# A nanobody against a maturase domain, one substitution at a time

On a loop of our target, a Bacteroidota protein containing a group II intron maturase-specific domain, sat a phenylalanine that three parts of a nanobody reached toward at once: the framework, CDR2 and CDR3. The structures and binding effects we will follow were all computed, so take them as plausible estimates rather than measurements.

The target: MSKITGKLFLGFDCAISISSKKRIAEKMKELDIVYLTHKSIVGVAQFLEPYIRGWVNYYGKFRLSALNPVFQLLKRRLVMWARKRYKRYKTSLNRAHDWLERVRAQFPGLFYHWRLGFY

The starting nanobody: EVQLVESGGGLVQPGRSLTLSCAASGFTVSSYVMGWYRQAPGKQRELVAAIDKGRTIYADSVKGRFTISRDNAKNSIYLQMNSLRPEDTALYYCARDEDASFDEEDLVWGQGTQVTVSS

Predicted complex (target, then binder):
Amino acid sequence: MSKITGKLFLGFDCAISISSKKRIAEKMKELDIVYLTHKSIVGVAQFLEPYIRGWVNYYGKFRLSALNPVFQLLKRRLVMWARKRYKRYKTSLNRAHDWLERVRAQFPGLFYHWRLGFY
Amino acid sequence: EVQLVESGGGLVQPGRSLTLSCAASGFTVSSYVMGWYRQAPGKQRELVAAIDKGRTIYADSVKGRFTISRDNAKNSIYLQMNSLRPEDTALYYCARDEDASFDEEDLVWGQGTQVTVSS
Repeated sequence: MSKITGKLFLGFDCAISISSKKRIAEKMKELDIVYLTHKSIVGVAQFLEPYIRGWVNYYGKFRLSALNPVFQLLKRRLVMWARKRYKRYKTSLNRAHDWLERVRAQFPGLFYHWRLGFY
Repeated sequence: EVQLVESGGGLVQPGRSLTLSCAASGFTVSSYVMGWYRQAPGKQRELVAAIDKGRTIYADSVKGRFTISRDNAKNSIYLQMNSLRPEDTALYYCARDEDASFDEEDLVWGQGTQVTVSS
């Protein structure tokens, strides 16, 4: 008998599968988010909004909190984007992260997922 | 020389409306992220609204009451302020965001126009 039975019940707290997380990560890579440095952060948010809405609608069906790992990955990509866009942050991941948090504090509705409470 | 000149401030009663204007010279407003900021006595300057091409962004405290707009022919931006409240009392600044960083040090500021909302 397989040991899968315990995994079935634990899967209730995991709203998206490993393969779904991988598919979203590959989509972020295809969108080339880190290199969209010709766009402002407002432009990046506008560009990403339909994709973020799609991920929430399709994969967040049962529990929105299960998308936290997805949006932590997106945050990492946006932090790297900020490091490439602004000379002031090029050498410091922590400063770029703090900048993104300041933008979020000023505009908590800029990105769709920020409006839903994902940070 | 880049200049931003705000006008339209004044003393008004709660519930009334004002329109602020910002006339820009030395650059084209449609080519930049433009914003309205405000500073109440003893507080930090905060973003109120911004416009980037076709996208507008508002602070949560003013959303639904204030509207930012742009007139390219007059090279100006405006802030229509409806349903004014005493907590809207502040010095209001027009700003050009050089690099869409929303960091205060990257902004080109006007001198400000005072809005006072009082009984």

Numbering ran sequentially along each chain, with no antibody scheme. That phenylalanine was the target's F107, which formed a hydrophobic patch with I41, V42 and L110. The binder's CDR3 also ran along target Y86 and W99, among the arginines R85, R88 and R102. Each candidate was made from the current lead and compared with it, beginning with the starting nanobody.

## A50W

The substitution A50W, in CDR2, was predicted to weaken binding. The alanine had only grazed target F107, and with tryptophan the binder could not be placed reliably. Perhaps there was too little room for a double ring.

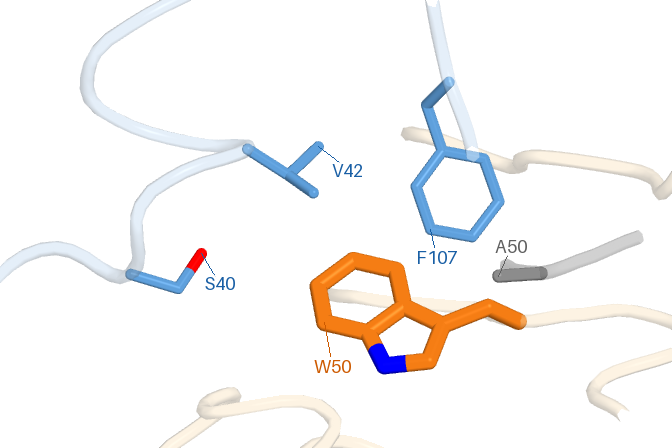
A50W is shown with target S40, V42 and F107, the old side chain in gray, the new in orange and the target's residues in blue. Dashes in these pictures mark polar contacts in a single prediction; the discussion ignores those that don't recur across predictions.

## D52A

With D52A, also in CDR2, predicted affinity stayed about level, and the lead was unchanged. The aspartate had hydrogen-bonded to target S40 and rested against V42. Alanine, unable to make that bond, met target F107 in a different binding pose, which may have offset the loss.

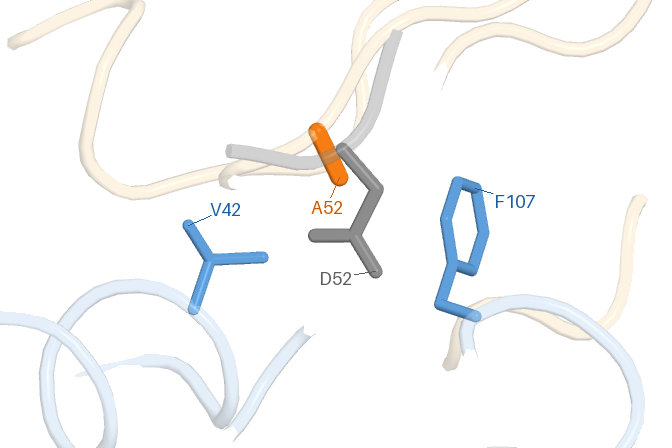
D52A appears with target V42 and F107, the old binder laid onto the new pose.

## F102S

In CDR3, F102S made predicted binding far weaker. The binder's phenylalanine had nestled against target I41, V42 and F107, while its backbone hydrogen-bonded to Q106. With serine, no convincing complex emerged. A small polar group presumably could not cover that hydrophobic patch.

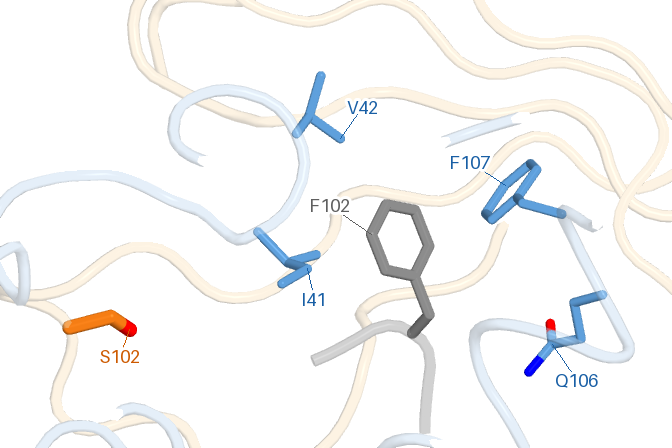
F102S is laid onto the earlier design's pose, beside target I41, V42, Q106 and F107.

## S101Q

Predicted affinity fell sharply with S101Q in CDR3. The serine had lain against target Y86, its backbone hydrogen-bonded to W99. Glutamine left the binding geometry uncertain, possibly because it was too long for a place where the two chains ran so close.

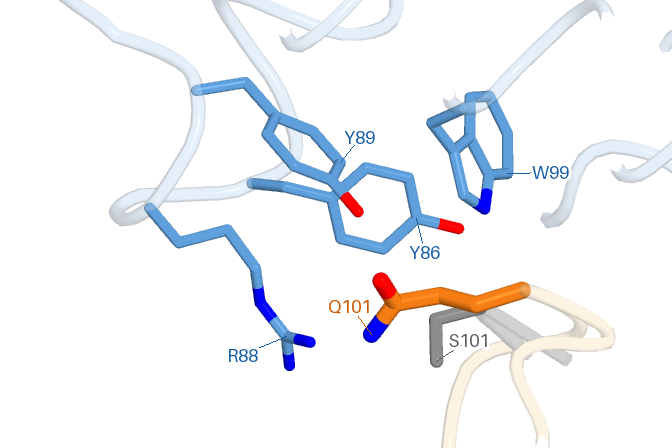
S101Q is drawn with target Y86, R88, Y89 and W99.

## F102N

F102N was expected to hurt badly. The ring's contacts with target I41, V42 and F107 gave way to no dependable arrangement. Asparagine is larger than serine but still polar, so both results suggested a need for a broad nonpolar surface here.

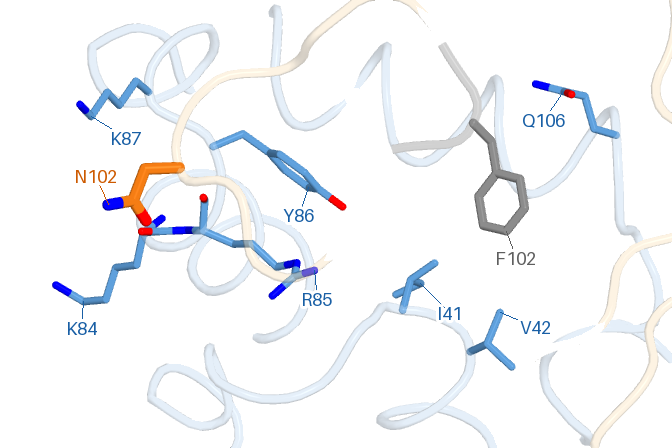
F102N is laid onto the earlier design's pose, with target residues including I41, V42, Y86 and Q106.

## I57M

Back in CDR2, I57M made little difference to predicted binding and was not kept. Isoleucine had touched target V42, F107 and L110. Methionine held on to V42 and F107 alone, and binder R55 lost its contact with target Q46. A flexible hydrophobic chain seemed an adequate stand-in.

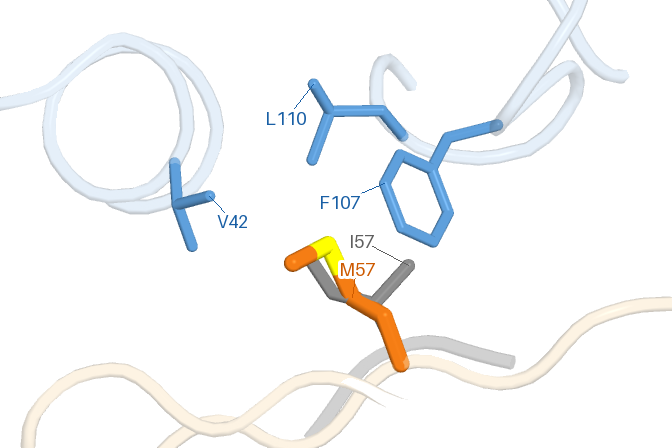
I57M is shown among target V42, F107 and L110.

## A100Y

Predicted binding was weaker with A100Y in CDR3. The alanine had tucked against target S40 and hydrogen-bonded through its backbone to Y86. The tyrosine candidate had no well-defined placement, perhaps because its ring kept that backbone from approaching.

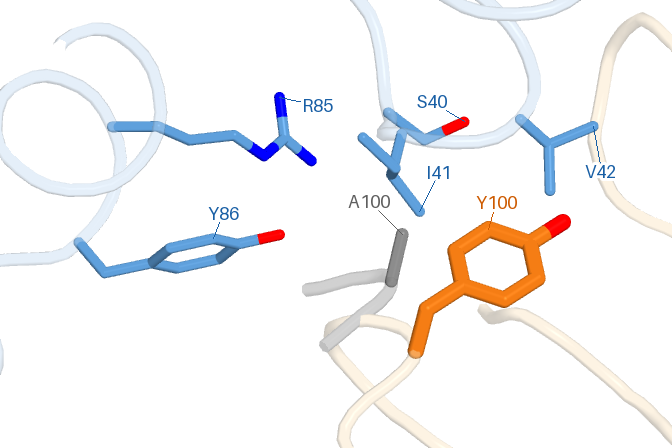
A100Y appears with target S40, I41, V42, R85 and Y86.

## D52Q

D52Q lowered predicted affinity. Where aspartate had engaged target S40 and V42, glutamine gave no trustworthy picture of the complex. It can form hydrogen bonds too, so the aspartate's shorter reach or its charge may have mattered.

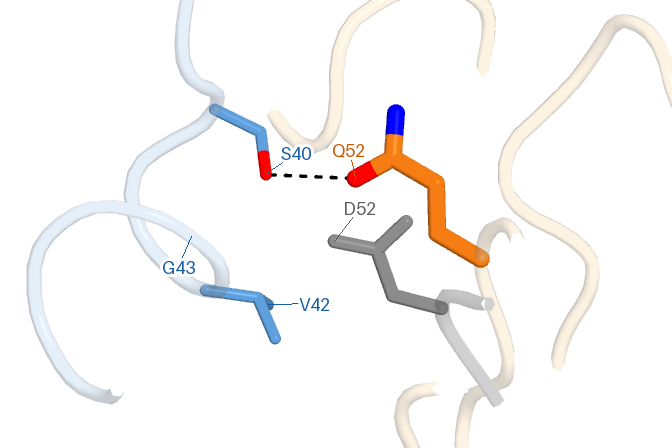
D52Q is drawn beside target S40, V42 and G43.

## I57Y

The I57Y substitution was expected to hurt. Isoleucine had fitted among target V42, F107 and L110, whereas tyrosine left the binder's position in doubt. Since methionine had been tolerated, the rigid ring or its polar tip was a plausible cause.

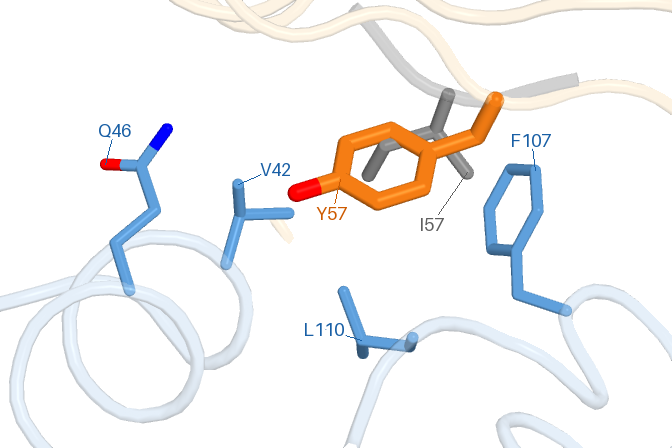
I57Y is shown with target V42, Q46, F107 and L110.

## D99R

The D99R substitution, in CDR3, was expected to help, and this candidate became the current lead. Like aspartate, arginine leaned on target Y86 and made backbone hydrogen bonds to R85 and Y86. Yet it brought a positive charge near target R88, and binder R55 lost a salt bridge to target E49. You would have guessed the opposite from charge alone, and these contacts did not explain the gain.

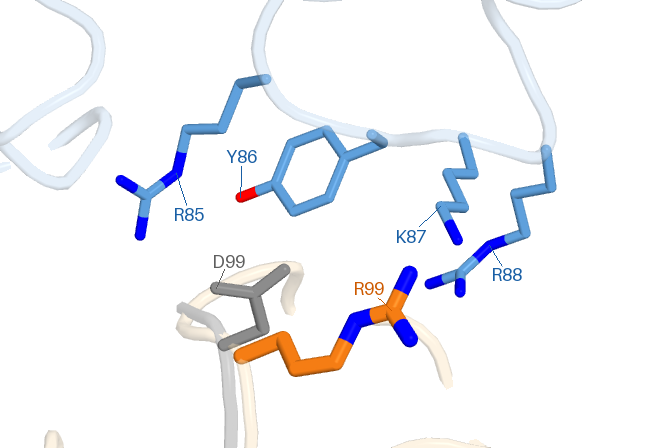
D99R appears beside target R85, Y86, K87 and R88.

## I57W

On the lead carrying R99, I57W was predicted to weaken binding. Here isoleucine touched target V42 and F107, while tryptophan met Q106 and F107. The larger ring may have fitted poorly, giving up a hydrophobic partner for a polar one.

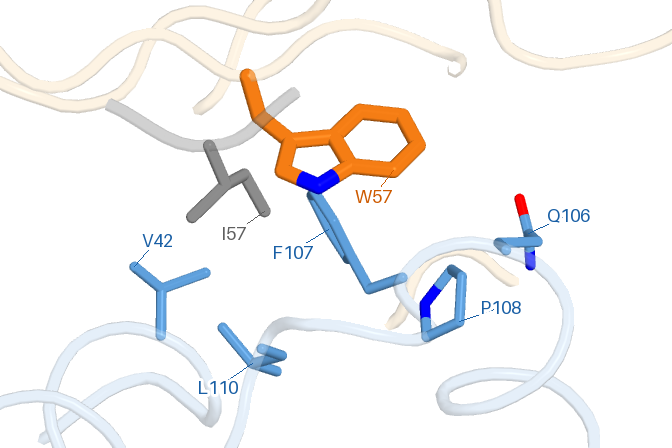
I57W is drawn with target V42, Q106, F107, P108 and L110.

## D103E

Predicted affinity rose with D103E in CDR3, which joined R99 in the current lead. Aspartate had formed salt bridges with target R88 and R102 and a hydrogen bond with Y89. Glutamate kept only the bridge to R102 but now lay against target W99. Its extra methylene may have let it cover some of that ring while still pairing its charge, a reminder that more polar contacts need not mean a better interface.

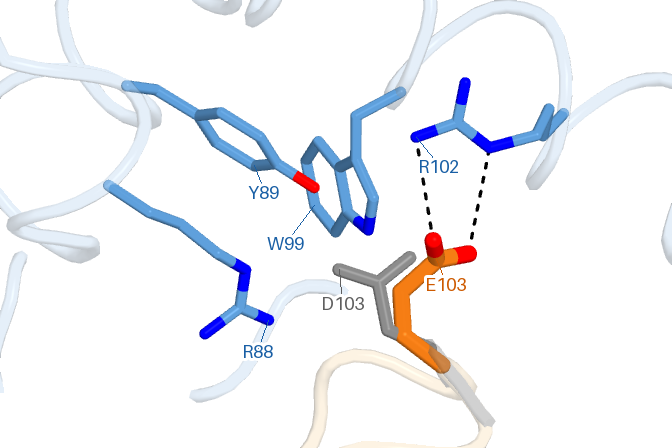
D103E is shown among target R88, Y89, W99 and R102.

## S101T

S101T was predicted to strengthen binding, and it was carried forward with R99 and E103. Threonine preserved the contact with target Y86 and the backbone hydrogen bond to W99, though it dropped a hydrogen bond that serine made to R88 in the preceding lead. Binder F102 regained its backbone bond to target Q106, and binder R99 came near the like charge of target R85. One added methyl group may have steadied the loop where glutamine had been too long.

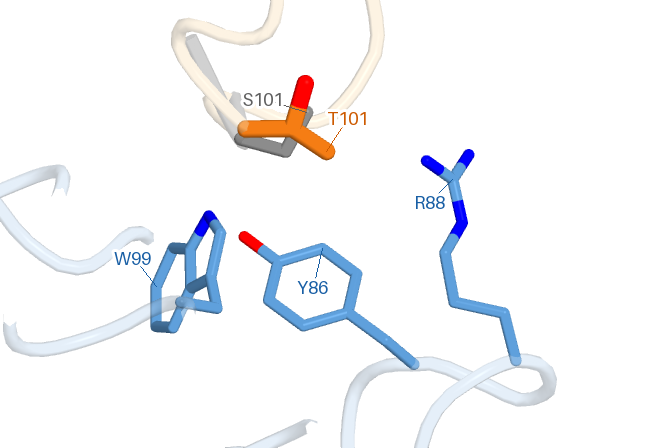
S101T appears with target Y86, R88 and W99.

## D52S

With D52S, predicted binding was much weaker. Aspartate had still been hydrogen-bonded to target S40 and touching V42, and the serine candidate found no reliable fit. Small size alone was an unlikely explanation, because alanine had been tolerated, although in an earlier lead and a different pose.

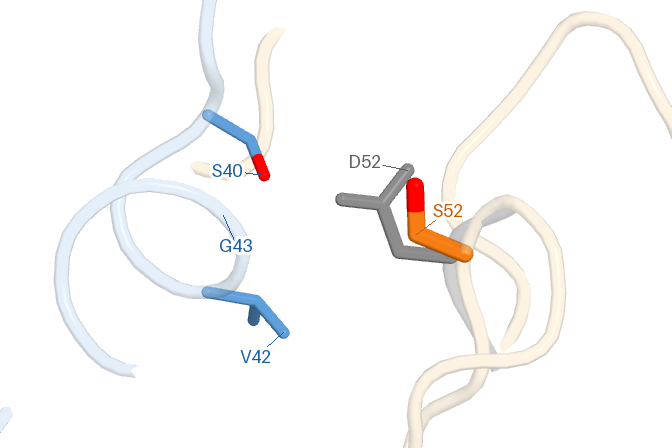
D52S is drawn next to target S40, V42 and G43.

## A100K

Predicted affinity fell with A100K. Lysine retained alanine's contact with target S40 and its backbone bond to Y86, but binder R99 lost its hydrogen bonds to target R85 and moved near the positive R88. Binder I57 also parted from target V42. Taken with tyrosine, this suggested that a large side chain here disturbed the fit around it.

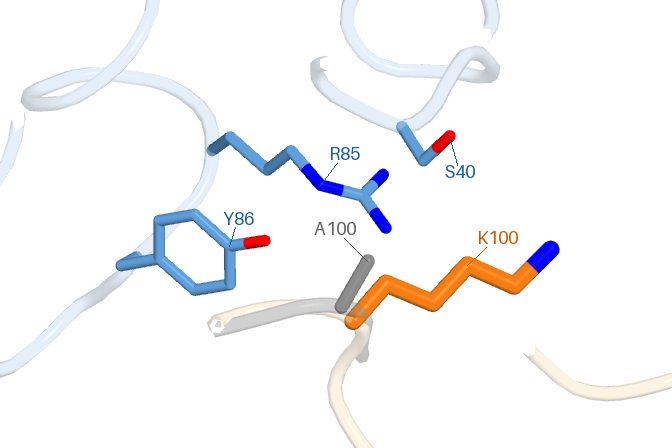
A100K is shown with target S40, R85 and Y86.

## D106T

Further along CDR3, D106T was predicted to weaken binding greatly. Aspartate had formed a salt bridge with target R88, which the neutral threonine hardly reached. That charge pair was probably a major anchor, even with binder E105 next door.

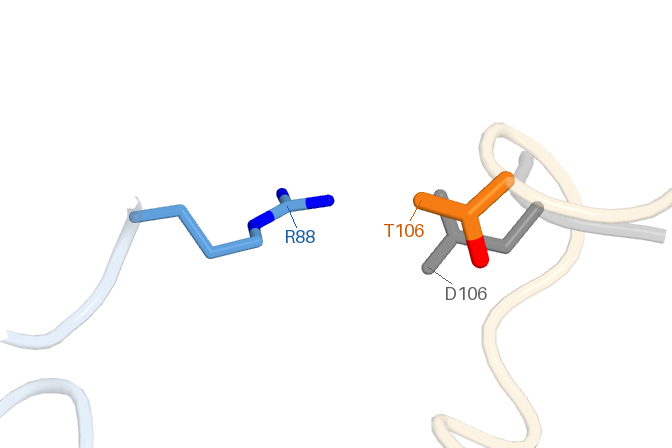
D106T appears beside target R88.

## R99I

R99I brought a steep fall in predicted affinity. Isoleucine kept the backbone hydrogen bonds to target R85 and Y86 and settled against Y86. In the current lead, however, the arginine side chain also hydrogen-bonded to the backbone of target R85, despite their like charges. A hydrocarbon side chain cannot do that, which may account for part of the loss.

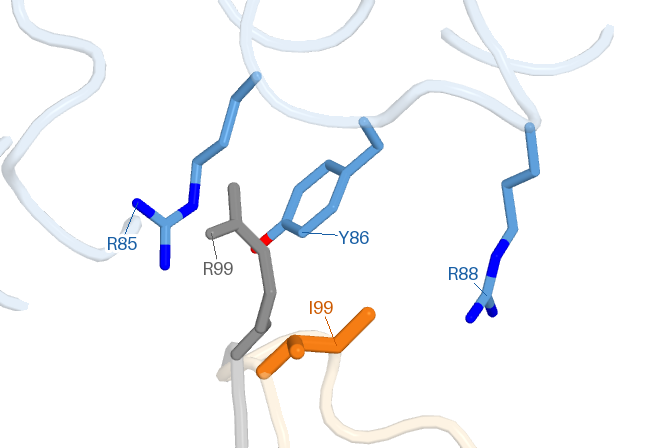
R99I is drawn with target R85, Y86 and R88.

## R99P

R99P was expected to hurt severely. Proline was modelled with the same contacts as isoleucine, and likewise lacked arginine's side-chain bond to the backbone of target R85. Its rigidity could have contributed, but the shared result pointed toward the loss of a long polar side chain.

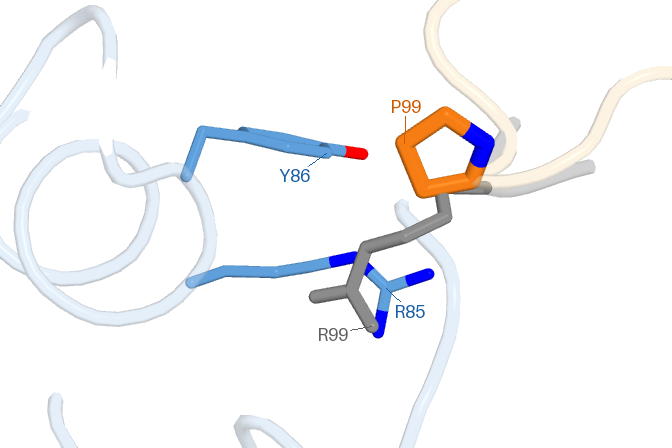
R99P is shown next to target R85 and Y86.

## I57W with T101 and E103 present

On the lead carrying R99, T101 and E103, I57W made predicted binding weaker. Isoleucine's contacts with target V42 and F107 became tryptophan's with F107 and L110. Both tryptophan candidates had lost V42 while the tolerated methionine had kept it, so that contact seemed worth preserving.

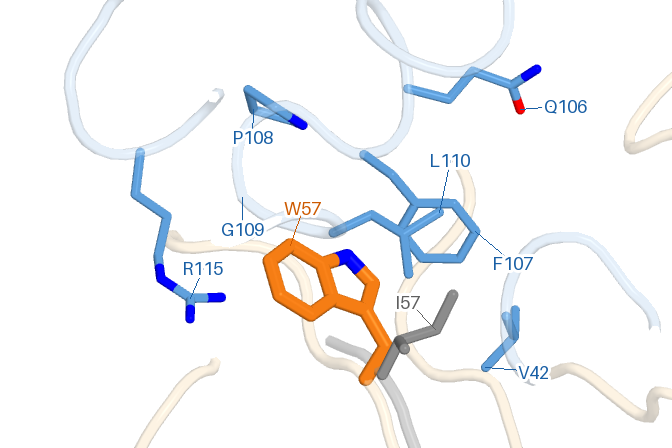
I57W appears with target residues including V42, Q106, F107 and L110.

## D99R, S101T and D103E together

The best design overall carried these three CDR3 substitutions. Its predicted binding was far stronger than that of the starting nanobody, and its interface was modelled with moderate confidence.

Its sequence: EVQLVESGGGLVQPGRSLTLSCAASGFTVSSYVMGWYRQAPGKQRELVAAIDKGRTIYADSVKGRFTISRDNAKNSIYLQMNSLRPEDTALYYCARDERATFEEEDLVWGQGTQVTVSS

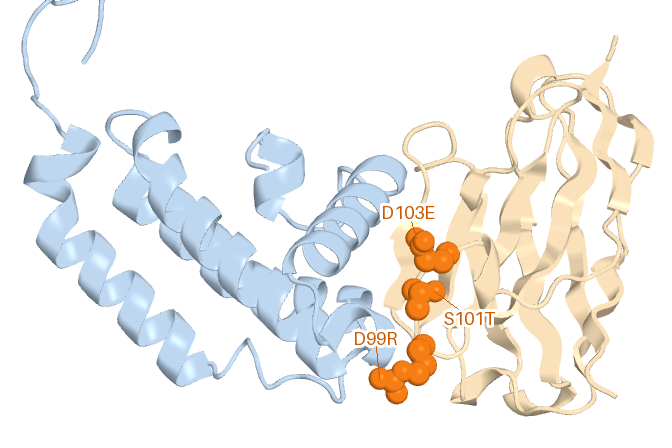
The whole final complex is shown with the target in pale blue, the binder in pale orange and the side chains from D99R, S101T and D103E as orange spheres.

## What this target wanted from a binder

So what should you take away? Over the target's patch of I41, V42 and F107, the predictions favored hydrophobic cover: phenylalanine at binder position 102 and a medium-sized chain, isoleucine or methionine, at 57. Binder L47 and R55 lay against this patch too, but were never varied. At its edge, nothing tried at binder position 52 improved on aspartate and its hydrogen bond to target S40.

Along target R85, Y86 and W99, they favored a CDR3 backbone held close by hydrogen bonds, with arginine at binder position 99, a small alanine at 100 and a compact threonine at 101. Beyond that stretch they favored acids, with binder E103 pairing with target R102, and binder D106, alongside the untested E105, pairing with target R88.

On the binder, the predictions argued against small polar residues at 102, large side chains at 50, 100 and 101, aromatic rings at 57, serine or glutamine at 52, nonpolar replacements at 99, and removing the charge at 106.